Biochemist: Which surface of the target, a thioredoxin domain-containing protein from Lactobacillus, does this 70-residue minibinder cover?

The target is MFHKIIRRLAILASLFLILWGAWSIEKGHITHERVDRSAVQIKKKTSVLFFYRDNCPDCKHVFPLVSVLKDLGSPIQFINVNNRMNHSKARQVYHVKAVPTFILINKQRKVLSSYTGSDLRSIKKFITQKIPKVGD

The starting binder is GLEERLRRYAGIYPLDPDEVSPEELAIYDEARRRYYAAKPPDIDIYLFIFFYKYKYYYFFFFLFSFFFFD

Co-folded model of the target and the binder:
């Protein structure tokens, strides 16, 4: 009896430590991805441009969904506007006035549609939309 | 007016927060509070994120059930 109880407690304690450690590591990776302020050359490909600031509360709210969609293969270009070159592109080329903003571009970097807001269902729908070949 | 700005600012943040007065930033903060308070929970989306990010721990959790009941 004692050995079975001690064994169960040891297993539960070990599982808790593993899950807590994994959660801590993943939280650090999400934060590191979000705060990356590298200048971005916007690629000429059909994709969604995701303009955000790393300390913006609405951007933090949506970031996990956008990150998962990118990992699943959605063509998303992350543009952190805390970098001055990225900020200049957001403001002057794409006329972004608020974050988070999602802009669908074609292979010529022509704007096809945009969404500004933090509604997770709308963002998922915007990022996963089928893109017509006409006007590509 | 204030109510129009609260609707307009719901769920967004200024591109240049340093160019915005503290009073206007407070309106953005209040709009955010109201926006998320009024929304139905997106539980299905949060579950989607959780299980995708932690899918290998789901398999480990299943193995734990066999080991725990041995």
């Amino acid at each position: 009896m004692f050995h079975k109880i001690i064994r169960r407690l040891a297993i539960l304690a070990s599982l808790f430590l593993i899950l807590w450690g994994a959660w801590s590591i993943e939280k650090g990776h999400i934060t590191h991805e979000r705060v990356d302020r590298s200048a971005v050359q916007i690629k000429k490909k059909t994709s969604v441009l995701f303009f955000y600031r790393d300390n913006c509360p609405d951007c933090k709210h949506v970031f996990p969904l956008v990150s998962v969609l990118k990992d699943l293969g959605s063509p998303i270009q992350f543009i952190n506007v805390n970098n001055r070159m990225n900020h200049s592109k957001a403001r002057q080329v794409y006329h972004v006035k608020a974050v988070p903003t999602f802009i669908l571009i074609n292979k010529q970097r022509k704007v096809l549609s945009s969404y500004t807001g933090s509604d997770l269902r709308s963002i998922k729908k915007f990022i996963t939309q089928k893109i017509p070949k006409v006007g590509d | 007016g204030l109510e129009e700005r609260l609707r307009r600012y719901a769920g967004i943040y200024p591109l240049d927060p340093d160019e915005v007065s503290p009073e206007e930033l407070a309106i953005y903060d209040e709009a955010r509070r109201r926006y998320y308070a009024a929304k139905p929970p997106d539980i299905d989306i949060y579950l989607f994120i959780f299980f995708y990010k932690y899918k290998y721990y789901y398999f480990f959790f299943f193995l734990f059930s066999f080991f725990f009941f041995d």

Structural biologist: A binder loop runs along target loops around Lys97, Val99 and Ser118. The binder's second helix sits by target Pro57 and Asp58, and its third covers a hydrophobic patch of Leu65, Val68 and Leu72, bordered by acidic Glu26 and Asp71. All structures and binding effects here are computed, not measured, and may be mistaken. Each variant is made from the template, the best design so far. Mutated residues are always the binder's, and the partners they touch are the target's.

Biochemist: Gly11 hydrogen-bonds to Ser118, Ile49 touches Pro64, Leu65 and Val68, and Lys53 pairs with Glu26 and Asp71. Do Gly11Leu, Ile49Tyr and Lys53Met raise binding?

Structural biologist: They are predicted to, and this becomes the template. Leu11 adds packing against Ser118 and Asp119, Tyr49 hydrogen-bonds to the Leu65 backbone, and Met53 trades salt bridges for contact with Ala22 and Trp23. Extra buried surface probably helps, though no single mutation can be credited.

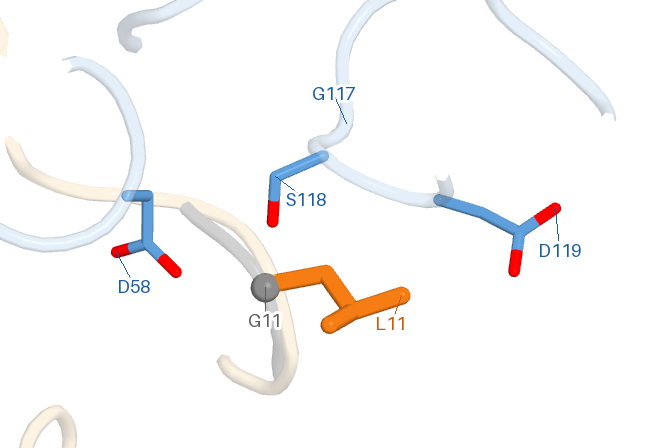
Gly11Leu near Ser118 and Asp119, with the old residue gray, the new one orange and target residues blue. Dashes in these pictures mark polar contacts in a single prediction; the description keeps to bonds found in a majority of the models.

Biochemist: Pro17 rests on Arg53, Ile45 on Leu120 and Arg121, and Tyr52 hydrogen-bonds to Asp71. Is affinity gained or lost with Pro17Lys, Ile45Val and Tyr52Phe?

Structural biologist: Predicted affinity falls sharply, so the template stays. Lys17 leaves Arg53, Val45 misses Arg121, and Phe52 lacks the hydroxyl for Asp71. Removing proline may also loosen the loop.

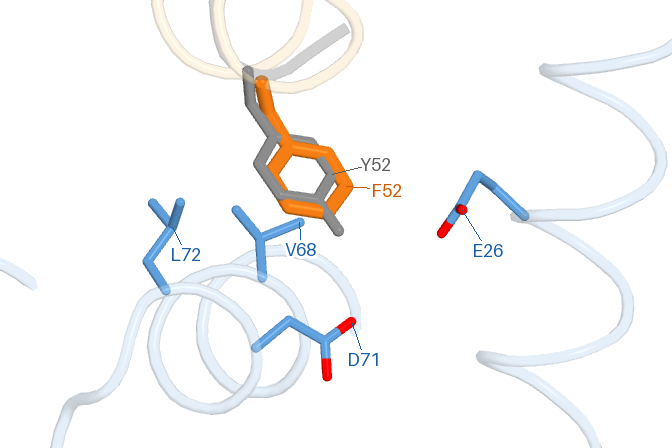
Tyr52Phe beside target Val68, Asp71 and Leu72.

Biochemist: Ile12 touches Ala98 and Thr116, Glu19 pairs with Arg91, and Pro41 grazes Arg121. Would Ile12Tyr, Glu19Gln and Pro41Glu be a step backward?

Structural biologist: Yes, modelled binding worsens. Tyr12 also reaches Gly117, but neighboring binder Leu11 loses its packing, and neutral Gln19 forfeits the salt bridge. Those losses may outweigh the ring's added contact.

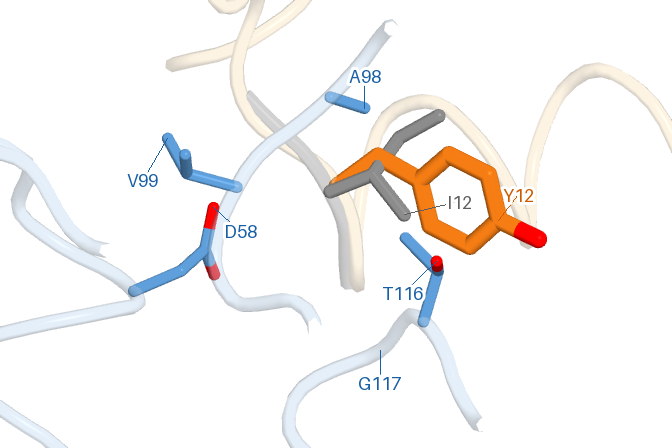
Ile12Tyr beside target Ala98, Thr116 and Gly117.

Biochemist: Take Ile12Val at that site, Val20Ala where there is no steady contact, and Tyr49Val over Pro64, Leu65 and Val68. Would the binder hold more firmly?

Structural biologist: No, less firmly in the prediction. Val12 loses Ala98, while Val49 loses Val68 and the bond to Leu65. Valine seems too short at either position.

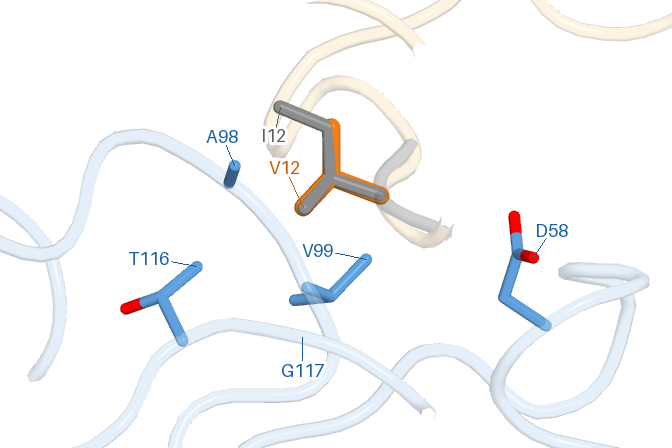
Ile12Val near target Ala98 and Thr116.

Biochemist: Tyr13 lies against Cys56, Pro57 and Val99, and Asp42 pairs with Arg121. Does a variant with Tyr13Phe, Asp42Asn and again Tyr49Val bind more tightly?

Structural biologist: No, it is expected to bind less tightly. Phe13 keeps the tyrosine's contacts, so suspicion falls on Asn42, which reduces a salt bridge to a hydrogen bond, and Val49, which touches only Leu65.

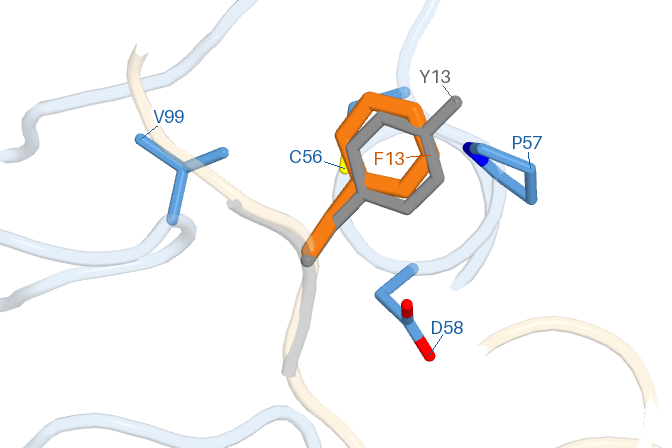
Tyr13Phe against target Cys56, Pro57 and Val99.

Biochemist: Tyr13 also shares a backbone hydrogen bond with Val99, while Arg32 pairs with Asp58 and Asp44 with Arg121. Do Tyr13Pro, Arg32Lys and Asp44Glu improve binding?

Structural biologist: They don't; they greatly lower predicted binding. Both salt bridges survive, but Pro13 makes no steady contact, the binder shifts, and its Leu11 loses the bonds to Ser118. Proline has neither an aromatic ring nor a backbone NH, which plausibly unseats the loop.

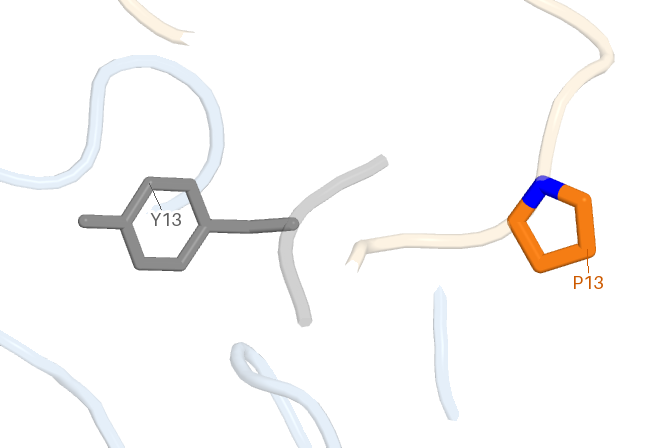
Tyr13Pro, with the old binder overlaid on the new pose and no target residue close enough to draw.

Biochemist: Phe48 nestles among Leu65, Val68, Leu69, Leu72 and Lys124, Lys55 pairs with Glu26 and Asp71, and Phe64 touches target Ile11. Do Phe48Trp, Lys55Arg and Phe64Leu gain or lose affinity?

Structural biologist: They lose computed affinity. Trp48 keeps the same partners, Arg55 drops Asp71, and Leu64 moves to target Leu15. Binder Tyr49 loses hold of Leu65, suggesting that the larger tryptophan disturbs its neighbor.

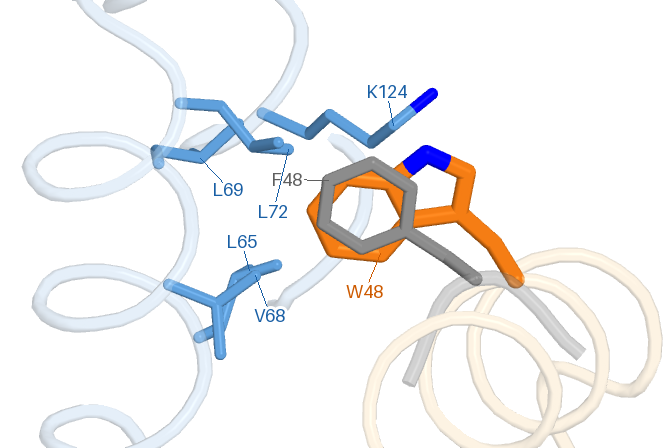
Phe48Trp among target Leu65, Val68, Leu69, Leu72 and Lys124.

Biochemist: Binder Leu15 sits among Val81, His87, Arg91, Val96 and Lys97, Asp42 pairs with Arg121, and Tyr57 touches target Leu19. Would Leu15His, Asp42Gln and Tyr57Trp be a setback?

Structural biologist: Yes, a large one for predicted binding. His15 hydrogen-bonds to His87 but loses Arg91, Gln42 gives up the salt bridge, and Trp57 finds no steady partner. A polar ring may suit that partly hydrophobic pocket poorly.

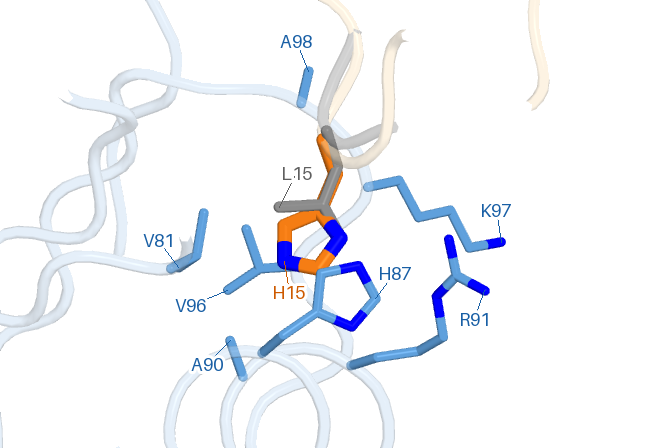
Leu15His among target Val81, His87, Arg91 and Val96.

Biochemist: With Leu15Tyr in that pocket, Ile12Met by Ala98 and Thr116, and Glu19Asp at the Arg91 salt bridge, would the grip be firmer?

Structural biologist: No, the modelled grip is weaker. Met12 keeps both partners. Tyr15 reaches Ala90 but loses the backbone bond to Lys97, perhaps because its bulk displaces the loop, and Asp19 appears too short for Arg91.

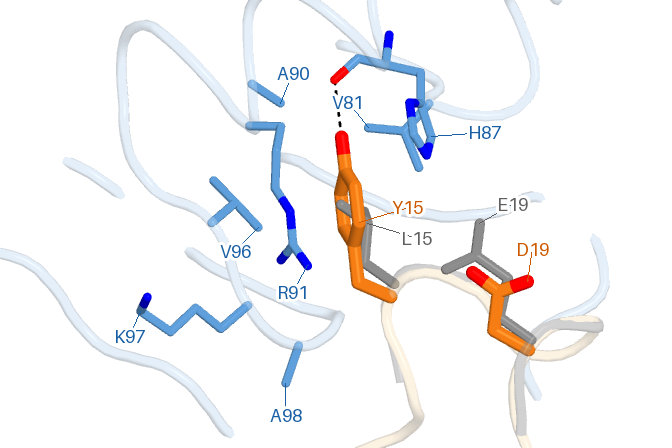
Leu15Tyr and Glu19Asp near target His87, Ala90, Arg91 and Lys97.

Biochemist: Arg32 pairs with Asp58, Phe48 covers the hydrophobic patch, and Tyr57 touches target Leu19. Is binding tighter with Arg32Met, Phe48Leu and Tyr57His?

Structural biologist: No, it is predicted to be looser. Met32 still touches Asp58 but has no charge, Leu48 retains only Val68, and His57 moves to Ala22. The missing salt bridge and thinner packing are both plausible causes.

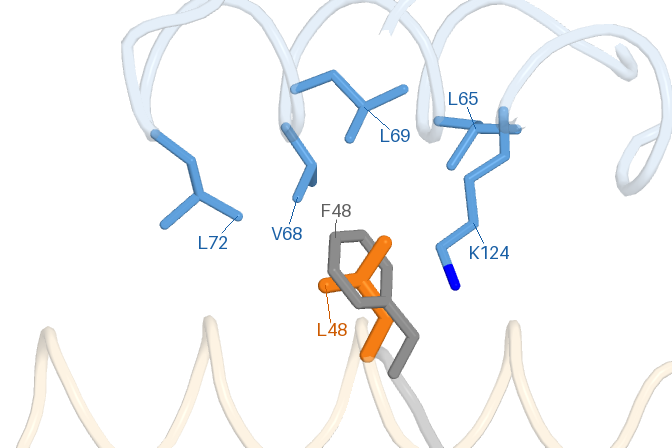
Phe48Leu near target Leu65, Val68, Leu69 and Leu72.

Biochemist: Leu11 lies against Ser118 and Asp119, Pro40 has no steady partner, and Met53 touches Ala22, Trp23 and Glu26. Do Leu11Gly, Pro40Gly and Met53Glu raise binding?

Structural biologist: They don't; computed binding drops. Gly11 keeps the backbone bonds without the packing, and Glu53 merely grazes Trp23. An acid is probably unwelcome so near target Glu26.

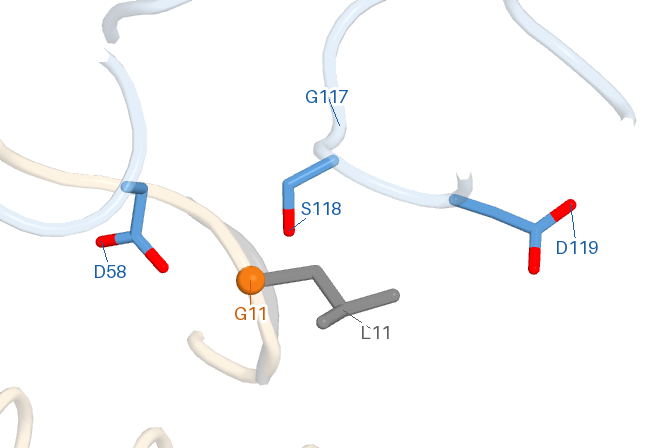
Leu11Gly beside target Ser118 and Asp119.

Biochemist: Binder Leu15 fills its pocket, Tyr52 touches Val68, Asp71 and Leu72, and Phe60 touches target Leu15 and Ile18. Does affinity rise or fall with Leu15Val, Tyr52Leu and Phe60Val?

Structural biologist: It falls in the prediction. Val15 gains Val99 but loses Val81 and His87, Leu52 keeps only Leu72, and Val60 trades Ile18 for Leu19. The smaller side chains likely fill these surfaces less completely.

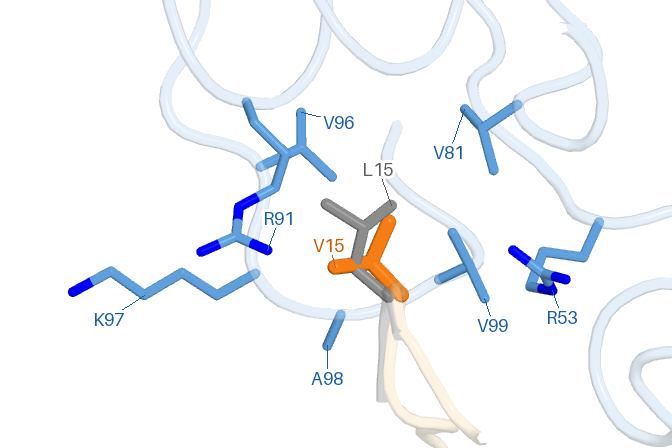
Leu15Val near target Val81, Arg91, Val96 and Val99.

Biochemist: Leu11 rests on Ser118 and Asp119, Ile12 on Ala98 and Thr116, and Tyr49 bonds to Leu65. Would Leu11Gly, Ile12Ala and Tyr49Val be a step backward?

Structural biologist: Yes, predicted binding is far worse. Gly11 loses its packing, Ala12 only brushes the target, and Val49 loses Val68 and the hydrogen bond. Tyr49Val fares less badly in its other combinations, so stripping both loop side chains probably adds to the damage.

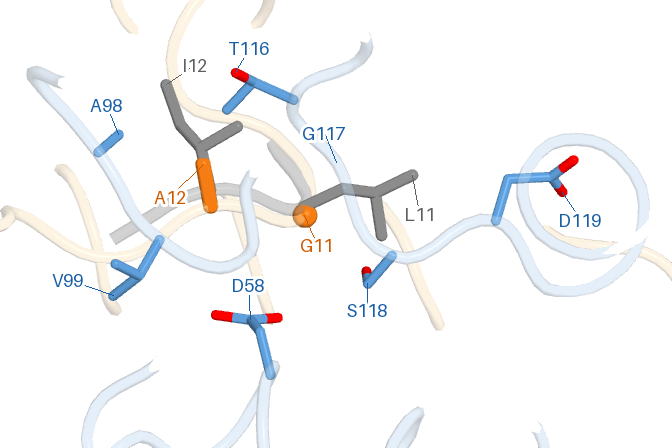
Leu11Gly and Ile12Ala near target Ala98, Thr116, Ser118 and Asp119.

Biochemist: Pro14 grazes Arg53, Lys97 and Val99, Tyr49 lies on the hydrophobic patch, and Tyr57 on target Leu19. Would Pro14Ser, Tyr49His and Tyr57Glu give a firmer hold?

Structural biologist: No, a much weaker one is expected. The binder cannot be placed reliably, so there are no contacts to explain it. A floppier loop and a more polar helix face are only guesses.

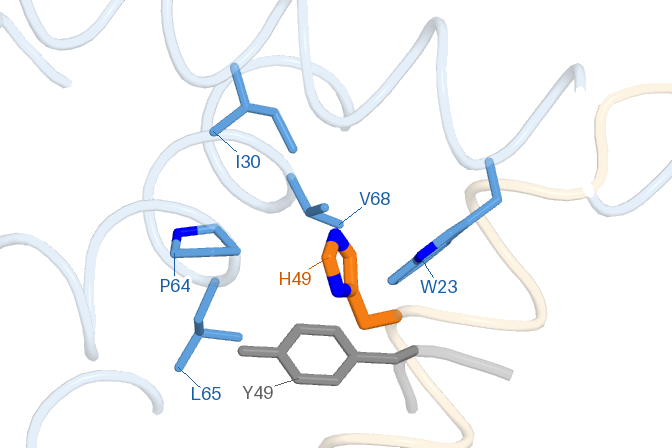
Tyr49His with target Pro64, Leu65 and Val68.

Biochemist: Consider Leu11Lys by Ser118 and Asp119, Leu15Met in the His87 pocket, and Phe64Leu at target Ile11. Does this variant bind more tightly?

Structural biologist: No, less tightly, as modelled. Met15 adds Ala90 and Val99, but Lys11 loses the leucine's packing, Leu64 hardly reaches the target, and binder Lys39 loses its salt bridge to Asp119. A fuller pocket apparently doesn't compensate.

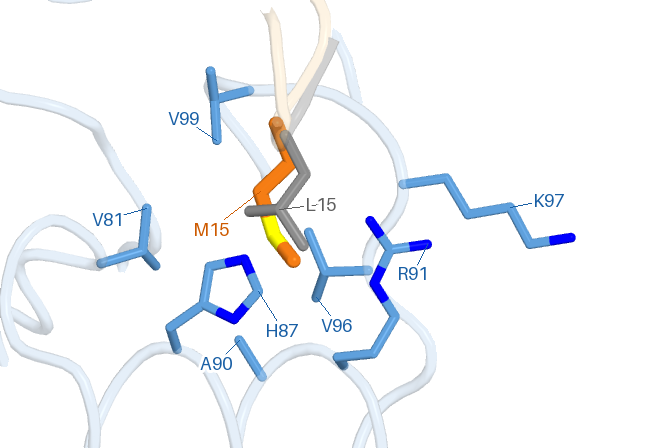
Leu15Met among target Val81, His87, Ala90 and Val99.

Biochemist: Now Leu11Gly and Ile12Ala, at the same loop contacts, join Met53Arg, where methionine touches Ala22, Trp23 and Glu26. Does that improve binding?

Structural biologist: It doesn't; predicted binding falls steeply. Arg53 forms a salt bridge with Glu26, but binder Tyr56 loses its hydrogen bond there, and positions 11 and 12 again lose their packing. Both variants sharing this loop pair do very poorly, which points to those side chains.

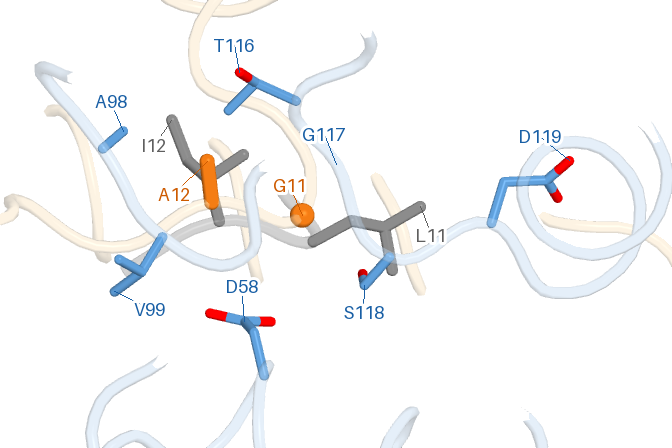
Leu11Gly and Ile12Ala beside target Ala98, Thr116 and Ser118.

Biochemist: Lys39 pairs with Asp119, Met53 sits by Trp23, and Tyr56 touches Ala22 and bonds to Glu26. Is affinity gained or lost with Lys39Arg, Met53Ile and Tyr56Lys?

Structural biologist: Predicted affinity is gained, and this becomes the template. Arg39 keeps Asp119, Ile53 keeps Trp23 and Glu26, and Lys56 takes over binder Lys55's salt bridges to Glu26 and Asp71. Binder Phe50 now touches target Leu19, while Tyr57 moves onto Ala22 and Ile25. The helix may pack better while still satisfying both acids, though no mutation is isolated.

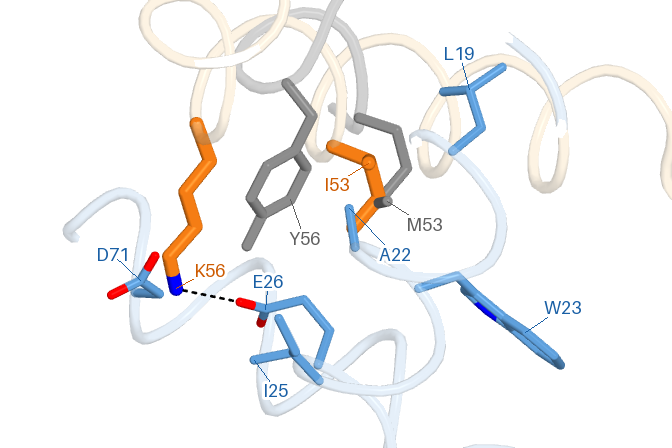
Met53Ile and Tyr56Lys near target Ala22, Trp23, Glu26 and Asp71.

Biochemist: Leu11 still touches Ser118 and Asp119, binder Leu15 fills its pocket, and Tyr52 bonds to Asp71. Would Leu11Thr, Leu15Gln and Tyr52Ile set this template back?

Structural biologist: Yes, computed binding worsens. Thr11 trades Asp119 for Gly117, Gln15 loses Val81 and Arg91, and Ile52 loses Asp71, as does binder Lys56. Poorer pocket packing and fewer bonds to the acidic rim probably both contribute.

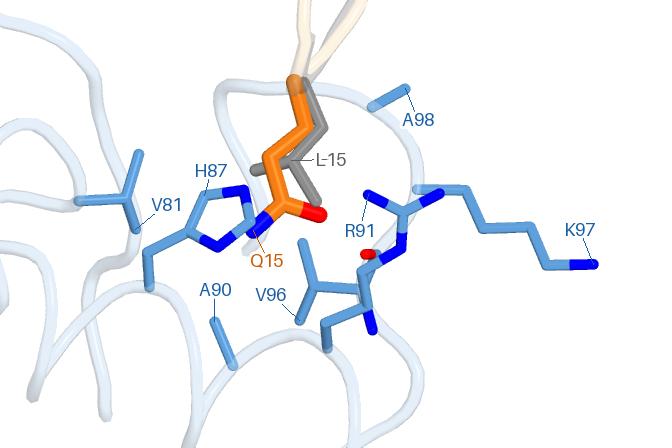
Leu15Gln among target Val81, His87, Arg91 and Val96.

Biochemist: Which design comes out best overall?

Structural biologist: The one carrying Gly11Leu, Lys39Arg, Ile49Tyr, Lys53Ile and Tyr56Lys relative to the start. It is predicted to bind better than the starting binder, with a confidently modelled interface.

Its sequence is GLEERLRRYALIYPLDPDEVSPEELAIYDEARRRYYAARPPDIDIYLFYFFYIYKKYYFFFFLFSFFFFD

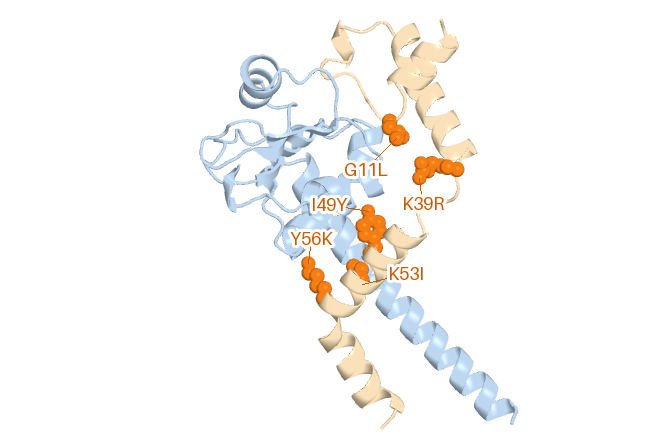
The whole final complex, with the target pale blue, the binder pale orange and side chains that differ from the start as orange spheres.

Biochemist: So what does this target want from a binder?

Structural biologist: Because the mutations come in groups, each preference is an inference. In the binder's loop, the predictions favor backbone hydrogen bonds from positions 11, 13 and 15 to target Ser118, Val99 and Lys97, supported by leucine at 11 and 15, isoleucine at 12 and an aromatic ring at 13. On the third helix, they favor Phe48, Tyr49 and Tyr52 over the hydrophobic patch, with both tyrosines hydrogen-bonding, and a nonpolar residue at 53 against target Trp23.

Around the rim they favor complementary charges: binder Glu19 for Arg91, Asp42 and Asp44 for Arg121, and basic residues at 32 for Asp58, at 39 for Asp119, and at 56 for Glu26 and Asp71. They argue against proline at 13, trimming 11 and 12 together, polar replacements at 15, shrinking the helix's central aromatics, and neutralizing the rim's salt bridges.